Minibinder mutants against a DUF4783 domain-containing protein

The target is a DUF4783 domain-containing protein from Bacteroidota.

Target sequence: MKILLSFILTLIFWTSWGGADPQSFAVGKLLTSLKQGQASELASMFDENVDLLIDAEQIDFSEISQTHAEIILKSFFKRWPPQDFQLVHQGANSLSQYYRGLYKTNRGNYAVYILLKRNQDRFLVESIQFRKEK

Starting binder sequence: NEEPIRFTPEVQRLFREFLDEYAEAENREDLFRRFAGYPPERRRLYLRFYYRFLPEIDEEAEAAAQ

Co-folded model of the target and the binder:
């Protein structure tokens, strides 16, 4: 009976490996866009309006358009080119996802906080914050 | 050497209008031509917005076009 259970678990694991989870795919795109400083890729995950904070740039805007946020983020990524982005914490329920990560640059680091909310069958970024670390 | 931009609610509103105009303009020359028609205080603020956020983006685009 152990061999049968092991075979079933292997089959389940193998089939899960072949399919991408939508939440995992969204997280992958988030991490890649931040790691590579790709403002248009990151902004493609935004809701129509997003809350954007970049404390060192004195930006704290609520309900800014996706297009405006993309322009600001492109400027930010040019001035603070990322060397790496590392996910530190995450959480999720049926309505929201939360991510906290470390945005590393030659000029210092930012703690990044990202909130996604469910909109129909998709999770879209509602808030993103870059808080300068010491 | 100017003071940092303080984003009061009124300044934020003007910044959003500036970003709309930036997105609509054909190029930097078209954008600055529009600024020339504004009151001096608004023109100065829009130039501060531009040089605070956009010169690296436009310099890269100009270099690529050469």

All structures and binding effects described here are computed rather than measured, and they may be mistaken.

The first mutant, p.Leu19Val in the binder's first helix, ranks far worse than the starting design. Leu19 rests against His68, Ile71 and Ile72 on a target helix, whereas the valine mutant has no dependable predicted placement. Valine is shorter and branches next to the backbone, so it probably fits this largely hydrophobic patch less well.

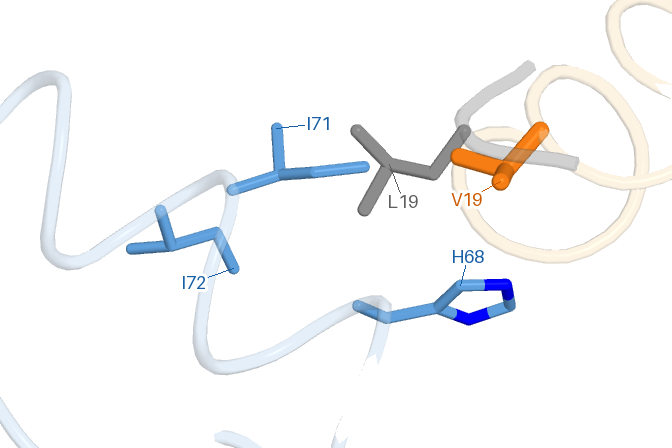
Close-up of p.Leu19Val, with the old side chain in gray, the new one in orange and target His68, Ile71 and Ile72 in blue. Dashes in these pictures mark polar contacts in a single prediction; the text goes by what most predictions agree on, which may be fewer bonds.

With p.Gln12Asn, also in helix 1, the design comes out far behind in the prediction. Gln12 lies against Phe61 on a target strand, and with asparagine the binder's position becomes uncertain. The amide survives but the side chain is one carbon shorter, which suggests that length matters in meeting the ring.

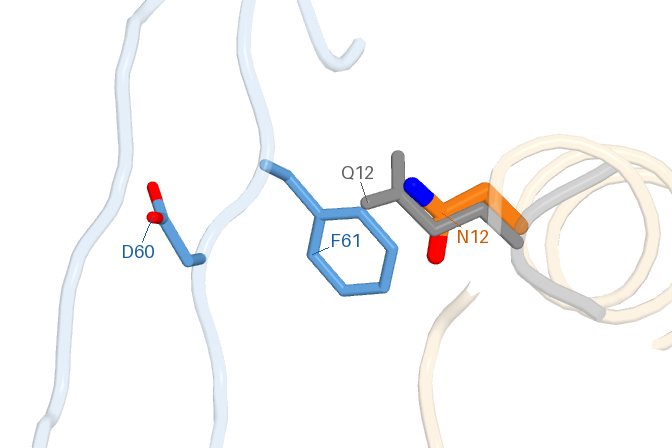
Binder p.Gln12Asn beside target Asp60 and Phe61.

In helix 3, p.Phe53Glu ranks far worse. Binder Phe53 contacts target Ile59 and makes a backbone hydrogen bond to target Ser75, while the glutamate mutant cannot be placed reliably. A carboxylate is costly to bury and likely a poor substitute for a ring against isoleucine.

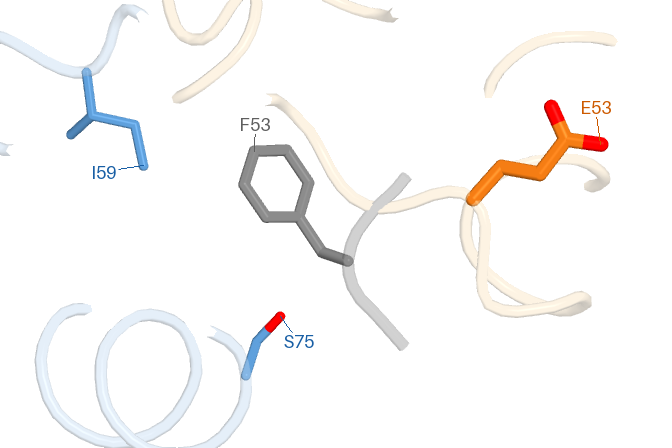
Binder p.Phe53Glu, overlaid on the earlier design's pose, with target Ile59 and Ser75.

The helix 1 mutation p.Glu17Leu ranks better, and this mutant replaces the starting design as the incumbent. Neither residue keeps up any contact with the target, so the interface does not explain the gain. Leucine favors helices and removes a negative charge, and either effect might help indirectly.

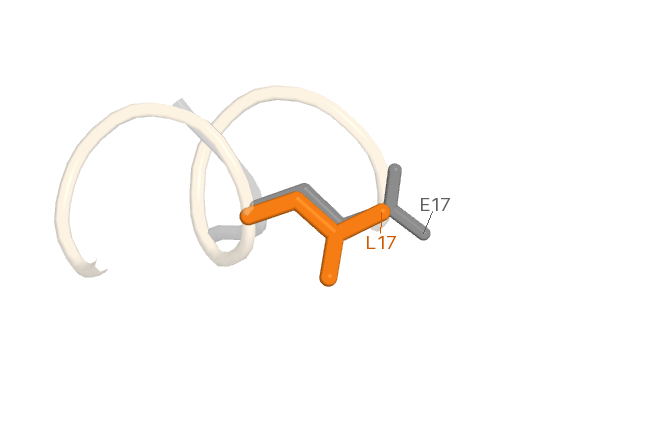
Binder p.Glu17Leu, with no target residue near enough to draw.

Further along helix 1, p.Ala23Val falls far behind the incumbent in the prediction. Ala23 only grazes target Thr67 and Ile71, and with valine no trustworthy arrangement of the complex emerges. Valine's purely hydrocarbon branch may be ill suited to this edge of the interface, though such light contacts leave the cause open.

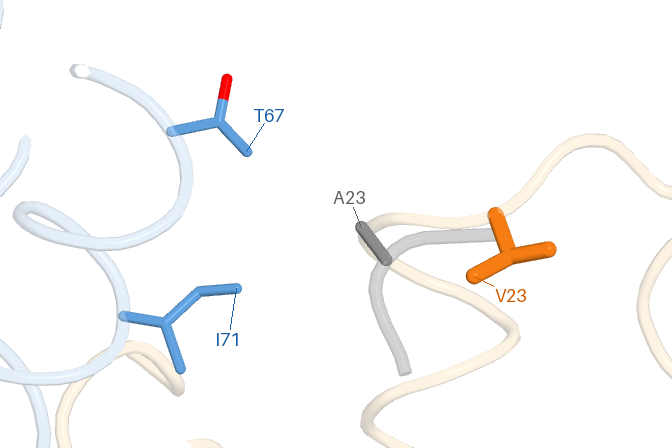
Binder p.Ala23Val, superimposed on the earlier design's pose, near target Thr67 and Ile71.

The modelled interaction gets weaker with p.Glu60Arg in helix 3. Binder Glu60 forms a salt bridge with target Lys78, but arginine, positive like the lysine, finds no lasting partner. Binder Ile57 gains a contact with Lys78, which apparently does not make up for the lost charge pair.

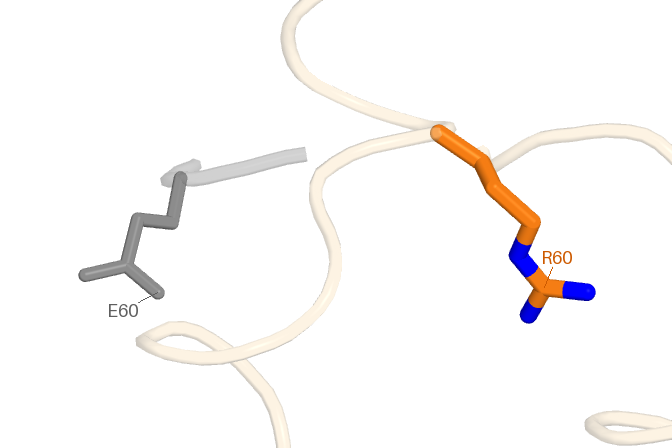
Binder p.Glu60Arg, with the old binder laid onto the new pose and no target residue drawn.

Adding p.Arg16Leu in helix 1 makes the modelled interaction stronger, and the mutation is kept alongside Leu17 in the new incumbent. Arg16 hydrogen-bonds to the backbone of target Ser62 and Glu63. Leucine instead nestles against target Ile64 and His68, with a backbone hydrogen bond to His68. Binder Phe7 also picks up target Ile59, and binder Phe53 picks up target Glu57. Nonpolar contact seems to be worth more here than the hydrogen bonds of a long, flexible side chain.

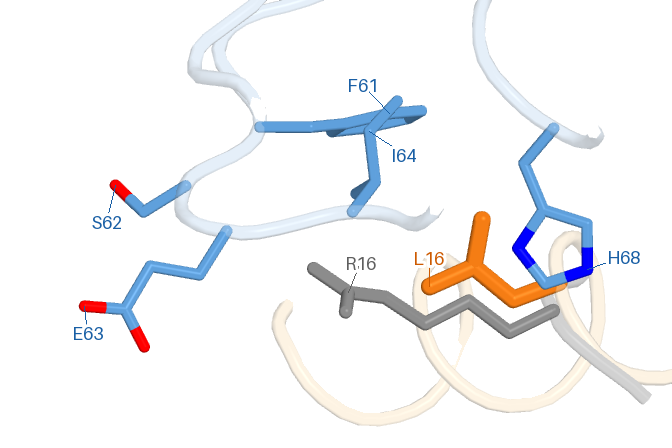
Binder p.Arg16Leu among target Phe61, Ser62, Glu63, Ile64 and His68.

The helix 3 mutation p.Ile57Leu ranks about level with the incumbent and is not kept. Binder Ile57 lies along target Lys74 and Ser75, and leucine holds both while also reaching Lys78. Binder Glu56 gains contact with Lys78 and binder Leu16 with target Phe61, while binder Arg52 loses a backbone hydrogen bond to target Arg79. Either isomer appears able to cover the hydrocarbon part of a lysine.

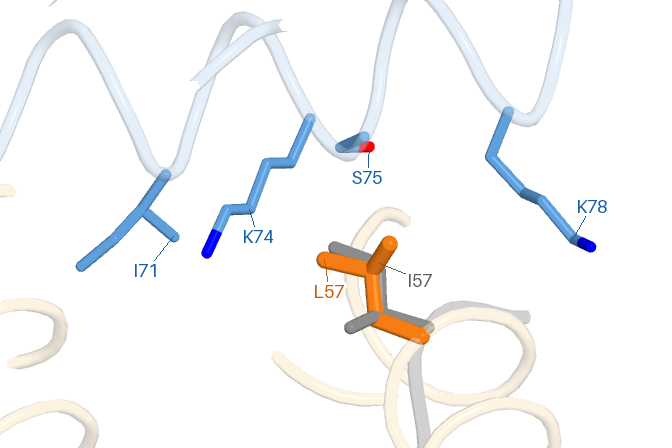
Binder p.Ile57Leu with target Ile71, Lys74, Ser75 and Lys78.

Back in helix 1, p.Gln12Lys comes out behind in the prediction. Lysine preserves glutamine's contact with target Phe61 and adds a hydrogen bond to the backbone of target Asp60. However, binder Phe7 loses target Ile59 and binder Phe53 loses target Glu57. The new bond may come at the price of a poorer fit along the strand.

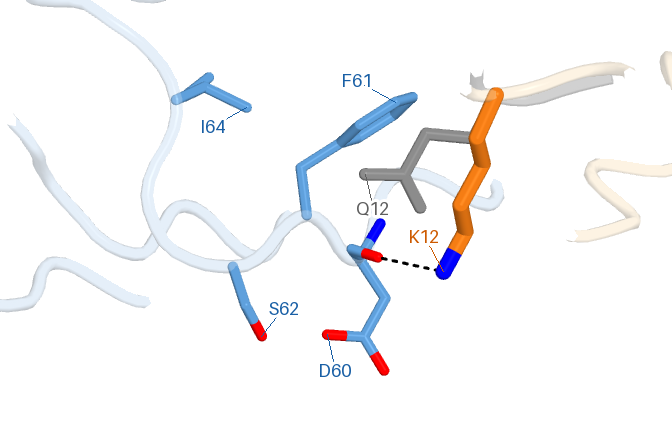
Binder p.Gln12Lys near target Asp60, Phe61, Ser62 and Ile64.

The mutant carrying p.Ala23Thr ranks better and becomes the incumbent, retaining Leu16 and Leu17. Alanine here just brushes target Ile71, and threonine brushes Thr67 as well. Binder Leu19 loses target Ile71, and binder Arg52 loses its backbone hydrogen bond to target Arg79, so the contacts do not account for the gain. Threonine is shaped much like valine, and its hydroxyl may suit a partly exposed edge better, although valine was tested before Leu16 was present.

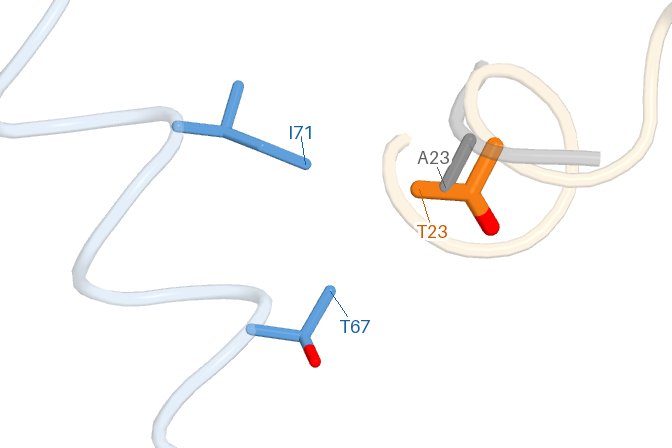
Binder p.Ala23Thr next to target Thr67 and Ile71.

With p.Leu19Met, the design ranks far worse. The incumbent's Leu19 sits against target His68 and Ile72, but methionine leaves the binder without a credible docking position. Since methionine is also hydrophobic and similar in volume, the site appears to depend on leucine's forked shape.

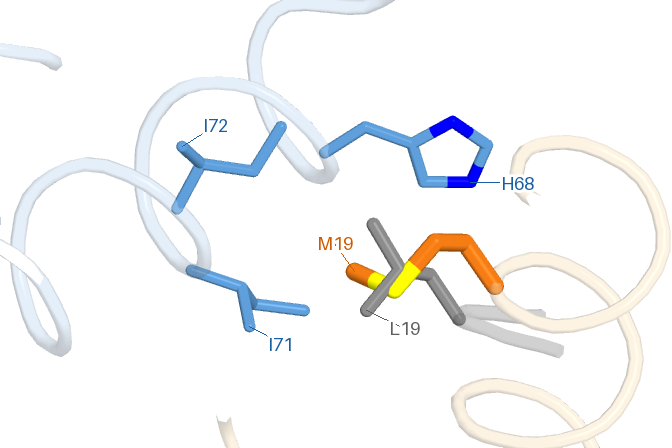
Binder p.Leu19Met facing target His68, Ile71 and Ile72.

The modelled interaction gets much weaker with p.Gln12Tyr. Like glutamine, tyrosine contacts target Phe61. Binder Leu19 regains target Ile71 and binder Arg52 hydrogen-bonds to the backbone of target Glu57, but binder Phe7 loses target Ile59. These shifts hardly explain so large a drop. Taken with asparagine and lysine, the result suggests a site sensitive to both size and chemistry.

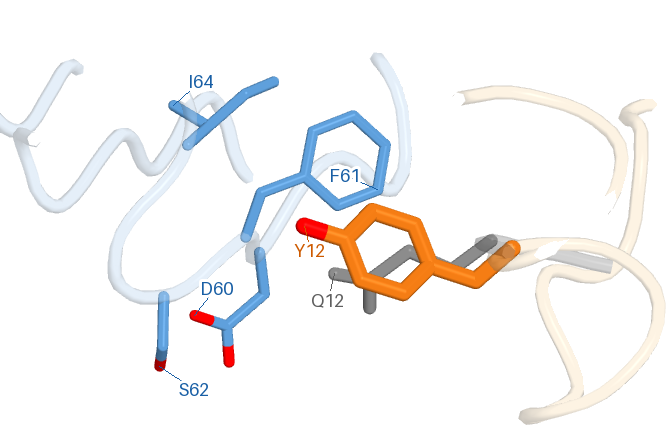
Binder p.Gln12Tyr alongside target Asp60, Phe61, Ser62 and Ile64.

In the binder's N-terminal loop, p.Ile5Phe comes out far behind in the prediction. Ile5 skims target Glu57 and Gln58, and phenylalanine skims only Gln58. So small a contact change does not explain the result. The ring might disturb the loop that positions binder Phe7.

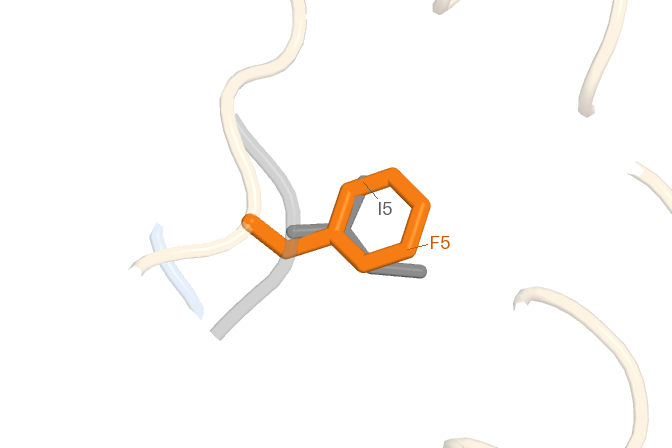
Binder p.Ile5Phe, with no target residue within drawing distance.

The p.Leu19Asn mutant ranks far below the incumbent. Where leucine meets target His68 and Ile72, asparagine yields no reliable model of the complex. It branches at the same carbon as leucine but ends in a polar amide, so the site probably needs nonpolar character as well as shape.

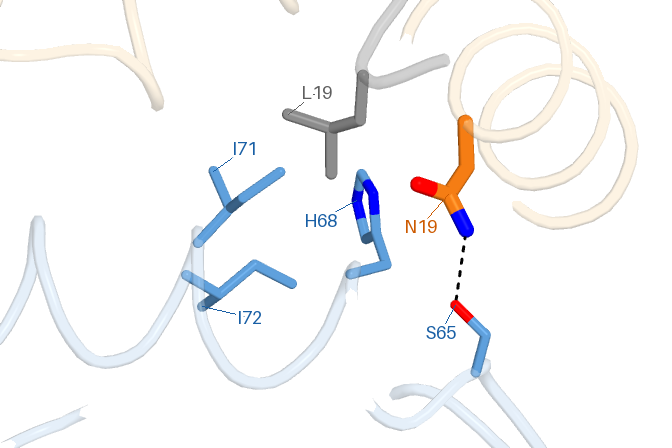
Binder p.Leu19Asn with target Ser65, His68, Ile71 and Ile72.

For p.Phe15Val in helix 1, the modelled interaction is much weaker. Binder Phe15 spans target Phe61 on the strand and Ile72 on the helix, whereas valine reaches only Phe61. Target Gln58 trades its contact with binder Pro4 for one with binder Phe7, binder Leu19 regains target Ile71, and binder Arg52 hydrogen-bonds to the backbone of target Glu57. These adjustments apparently cannot replace a large ring bridging strand and helix.

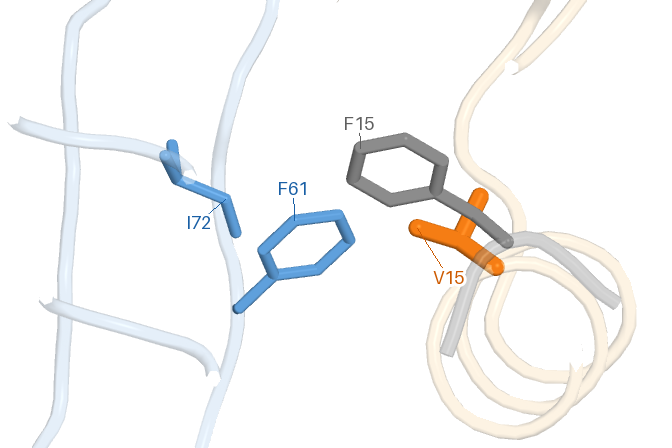
Binder p.Phe15Val with target Phe61 and Ile72.

The p.Glu60His mutant ranks worse. Glutamate's salt bridge with target Lys78 gives way to a glancing contact from the mostly uncharged histidine. As with arginine, losing the negative charge opposite the lysine is the likely cause.

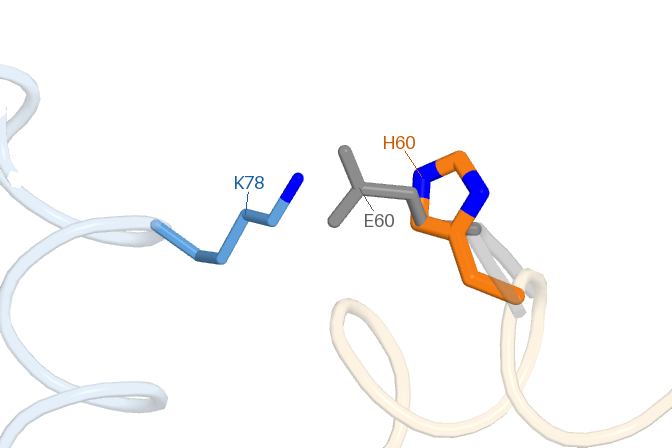
Binder p.Glu60His opposite target Lys78.

With p.Leu19Ala, the prediction puts the design far behind. Leucine's fit against target His68 and Ile72 is replaced by an unresolved binding position. Alanine suits a helix well, so the missing hydrophobic bulk is a likelier cause than any harm to the backbone.

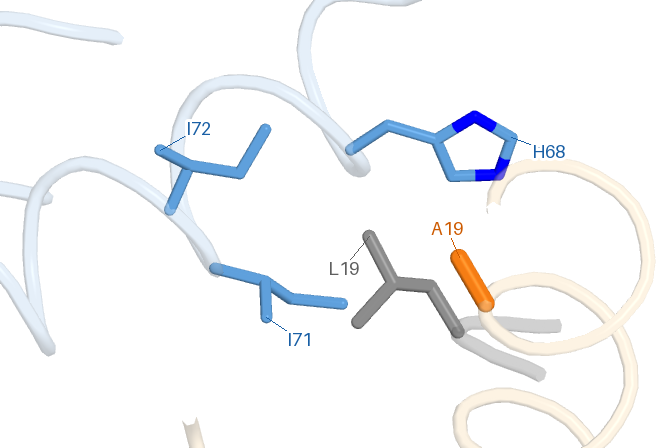
Binder p.Leu19Ala across from target His68, Ile71 and Ile72.

Made this time on the incumbent with Leu16, Leu17 and Thr23, p.Leu19Val again ranks far worse. Leucine contacts target His68 and Ile72, and valine once more gives no dependable placement. The mutations gained since the starting design do not seem to relax the need for leucine.

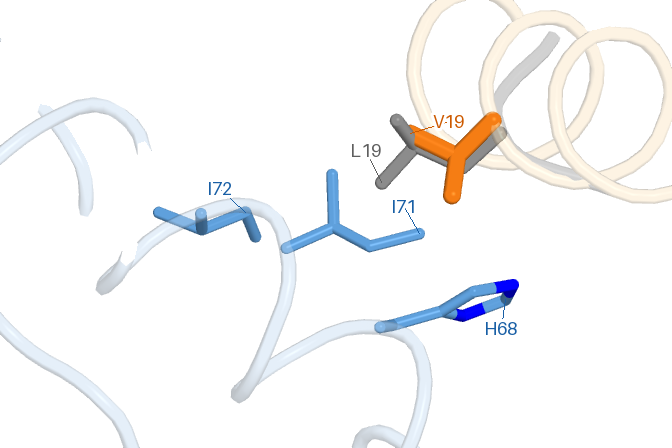
Binder p.Leu19Val in the later background, with target His68, Ile71 and Ile72.

In the N-terminal loop, p.Phe7Leu makes the modelled interaction much weaker. Binder Phe7 lies against target Ile59 and Phe61. Leucine keeps Ile59 and meets Gln58 but loses Phe61, which binder Leu16 now touches. The contact between the aromatic rings is probably what leucine cannot reproduce.

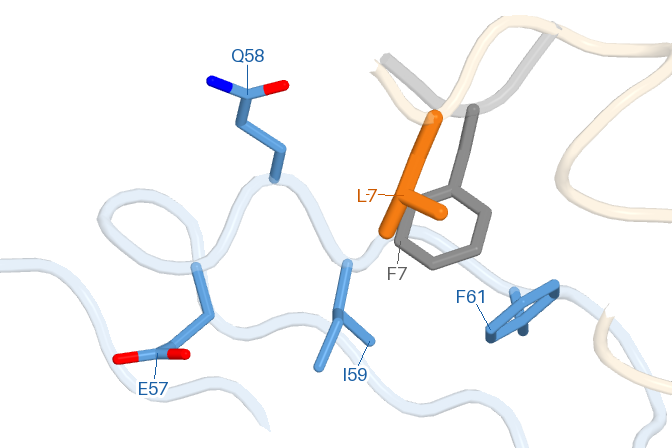
Binder p.Phe7Leu along target Glu57, Gln58, Ile59 and Phe61.

The best design overall combines p.Arg16Leu, p.Glu17Leu and p.Ala23Thr. It ranks far better than the starting design, and its interface is predicted with confidence.

Final binder sequence: NEEPIRFTPEVQRLFLLFLDEYTEAENREDLFRRFAGYPPERRRLYLRFYYRFLPEIDEEAEAAAQ

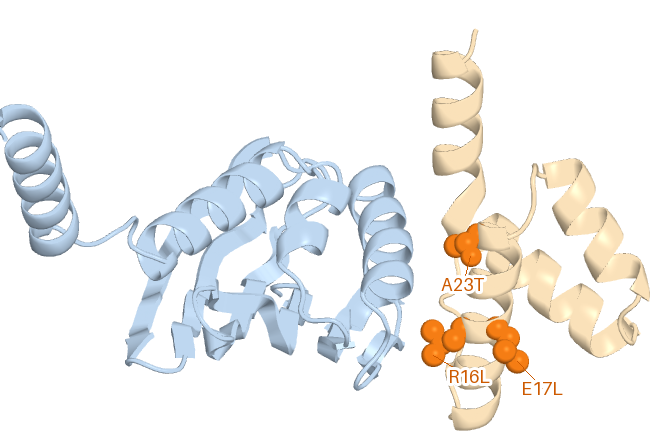
The whole final complex, with the target in pale blue, the binder in pale orange and the side chains that differ from the start as orange spheres.

Against this target, the predictions favor closely fitted hydrophobic side chains across the Ile59 and Phe61 strand and the helix bearing His68 and Ile72. On the binder, that means phenylalanine at 7, 15 and 53, leucine at 16 against target Ile64 and His68, and leucine at 19, where every replacement tried ranks far worse. Glutamine is preferred at 12, beside target Phe61.

Around that core, the predictions favor glutamate at binder position 60, paired with target Lys78, and accept isoleucine or leucine at 57. Leu17, Thr23 and Ile5 are preferred for reasons the contacts leave unclear. Binder Pro4 against target Glu57 and Gln58, Asp20 bonded to target His68, Tyr22 against target Ile71 and Arg52 paired with target Glu57 also belong to the final interface, but none is tested by mutation.

The changes to avoid, by these predictions, are shrinking the core rings, reshaping Leu19, putting polar groups at 19 or 53, placing valine at 23 and removing the acid opposite target Lys78. An added contact or hydrogen bond does not by itself make a design rank better.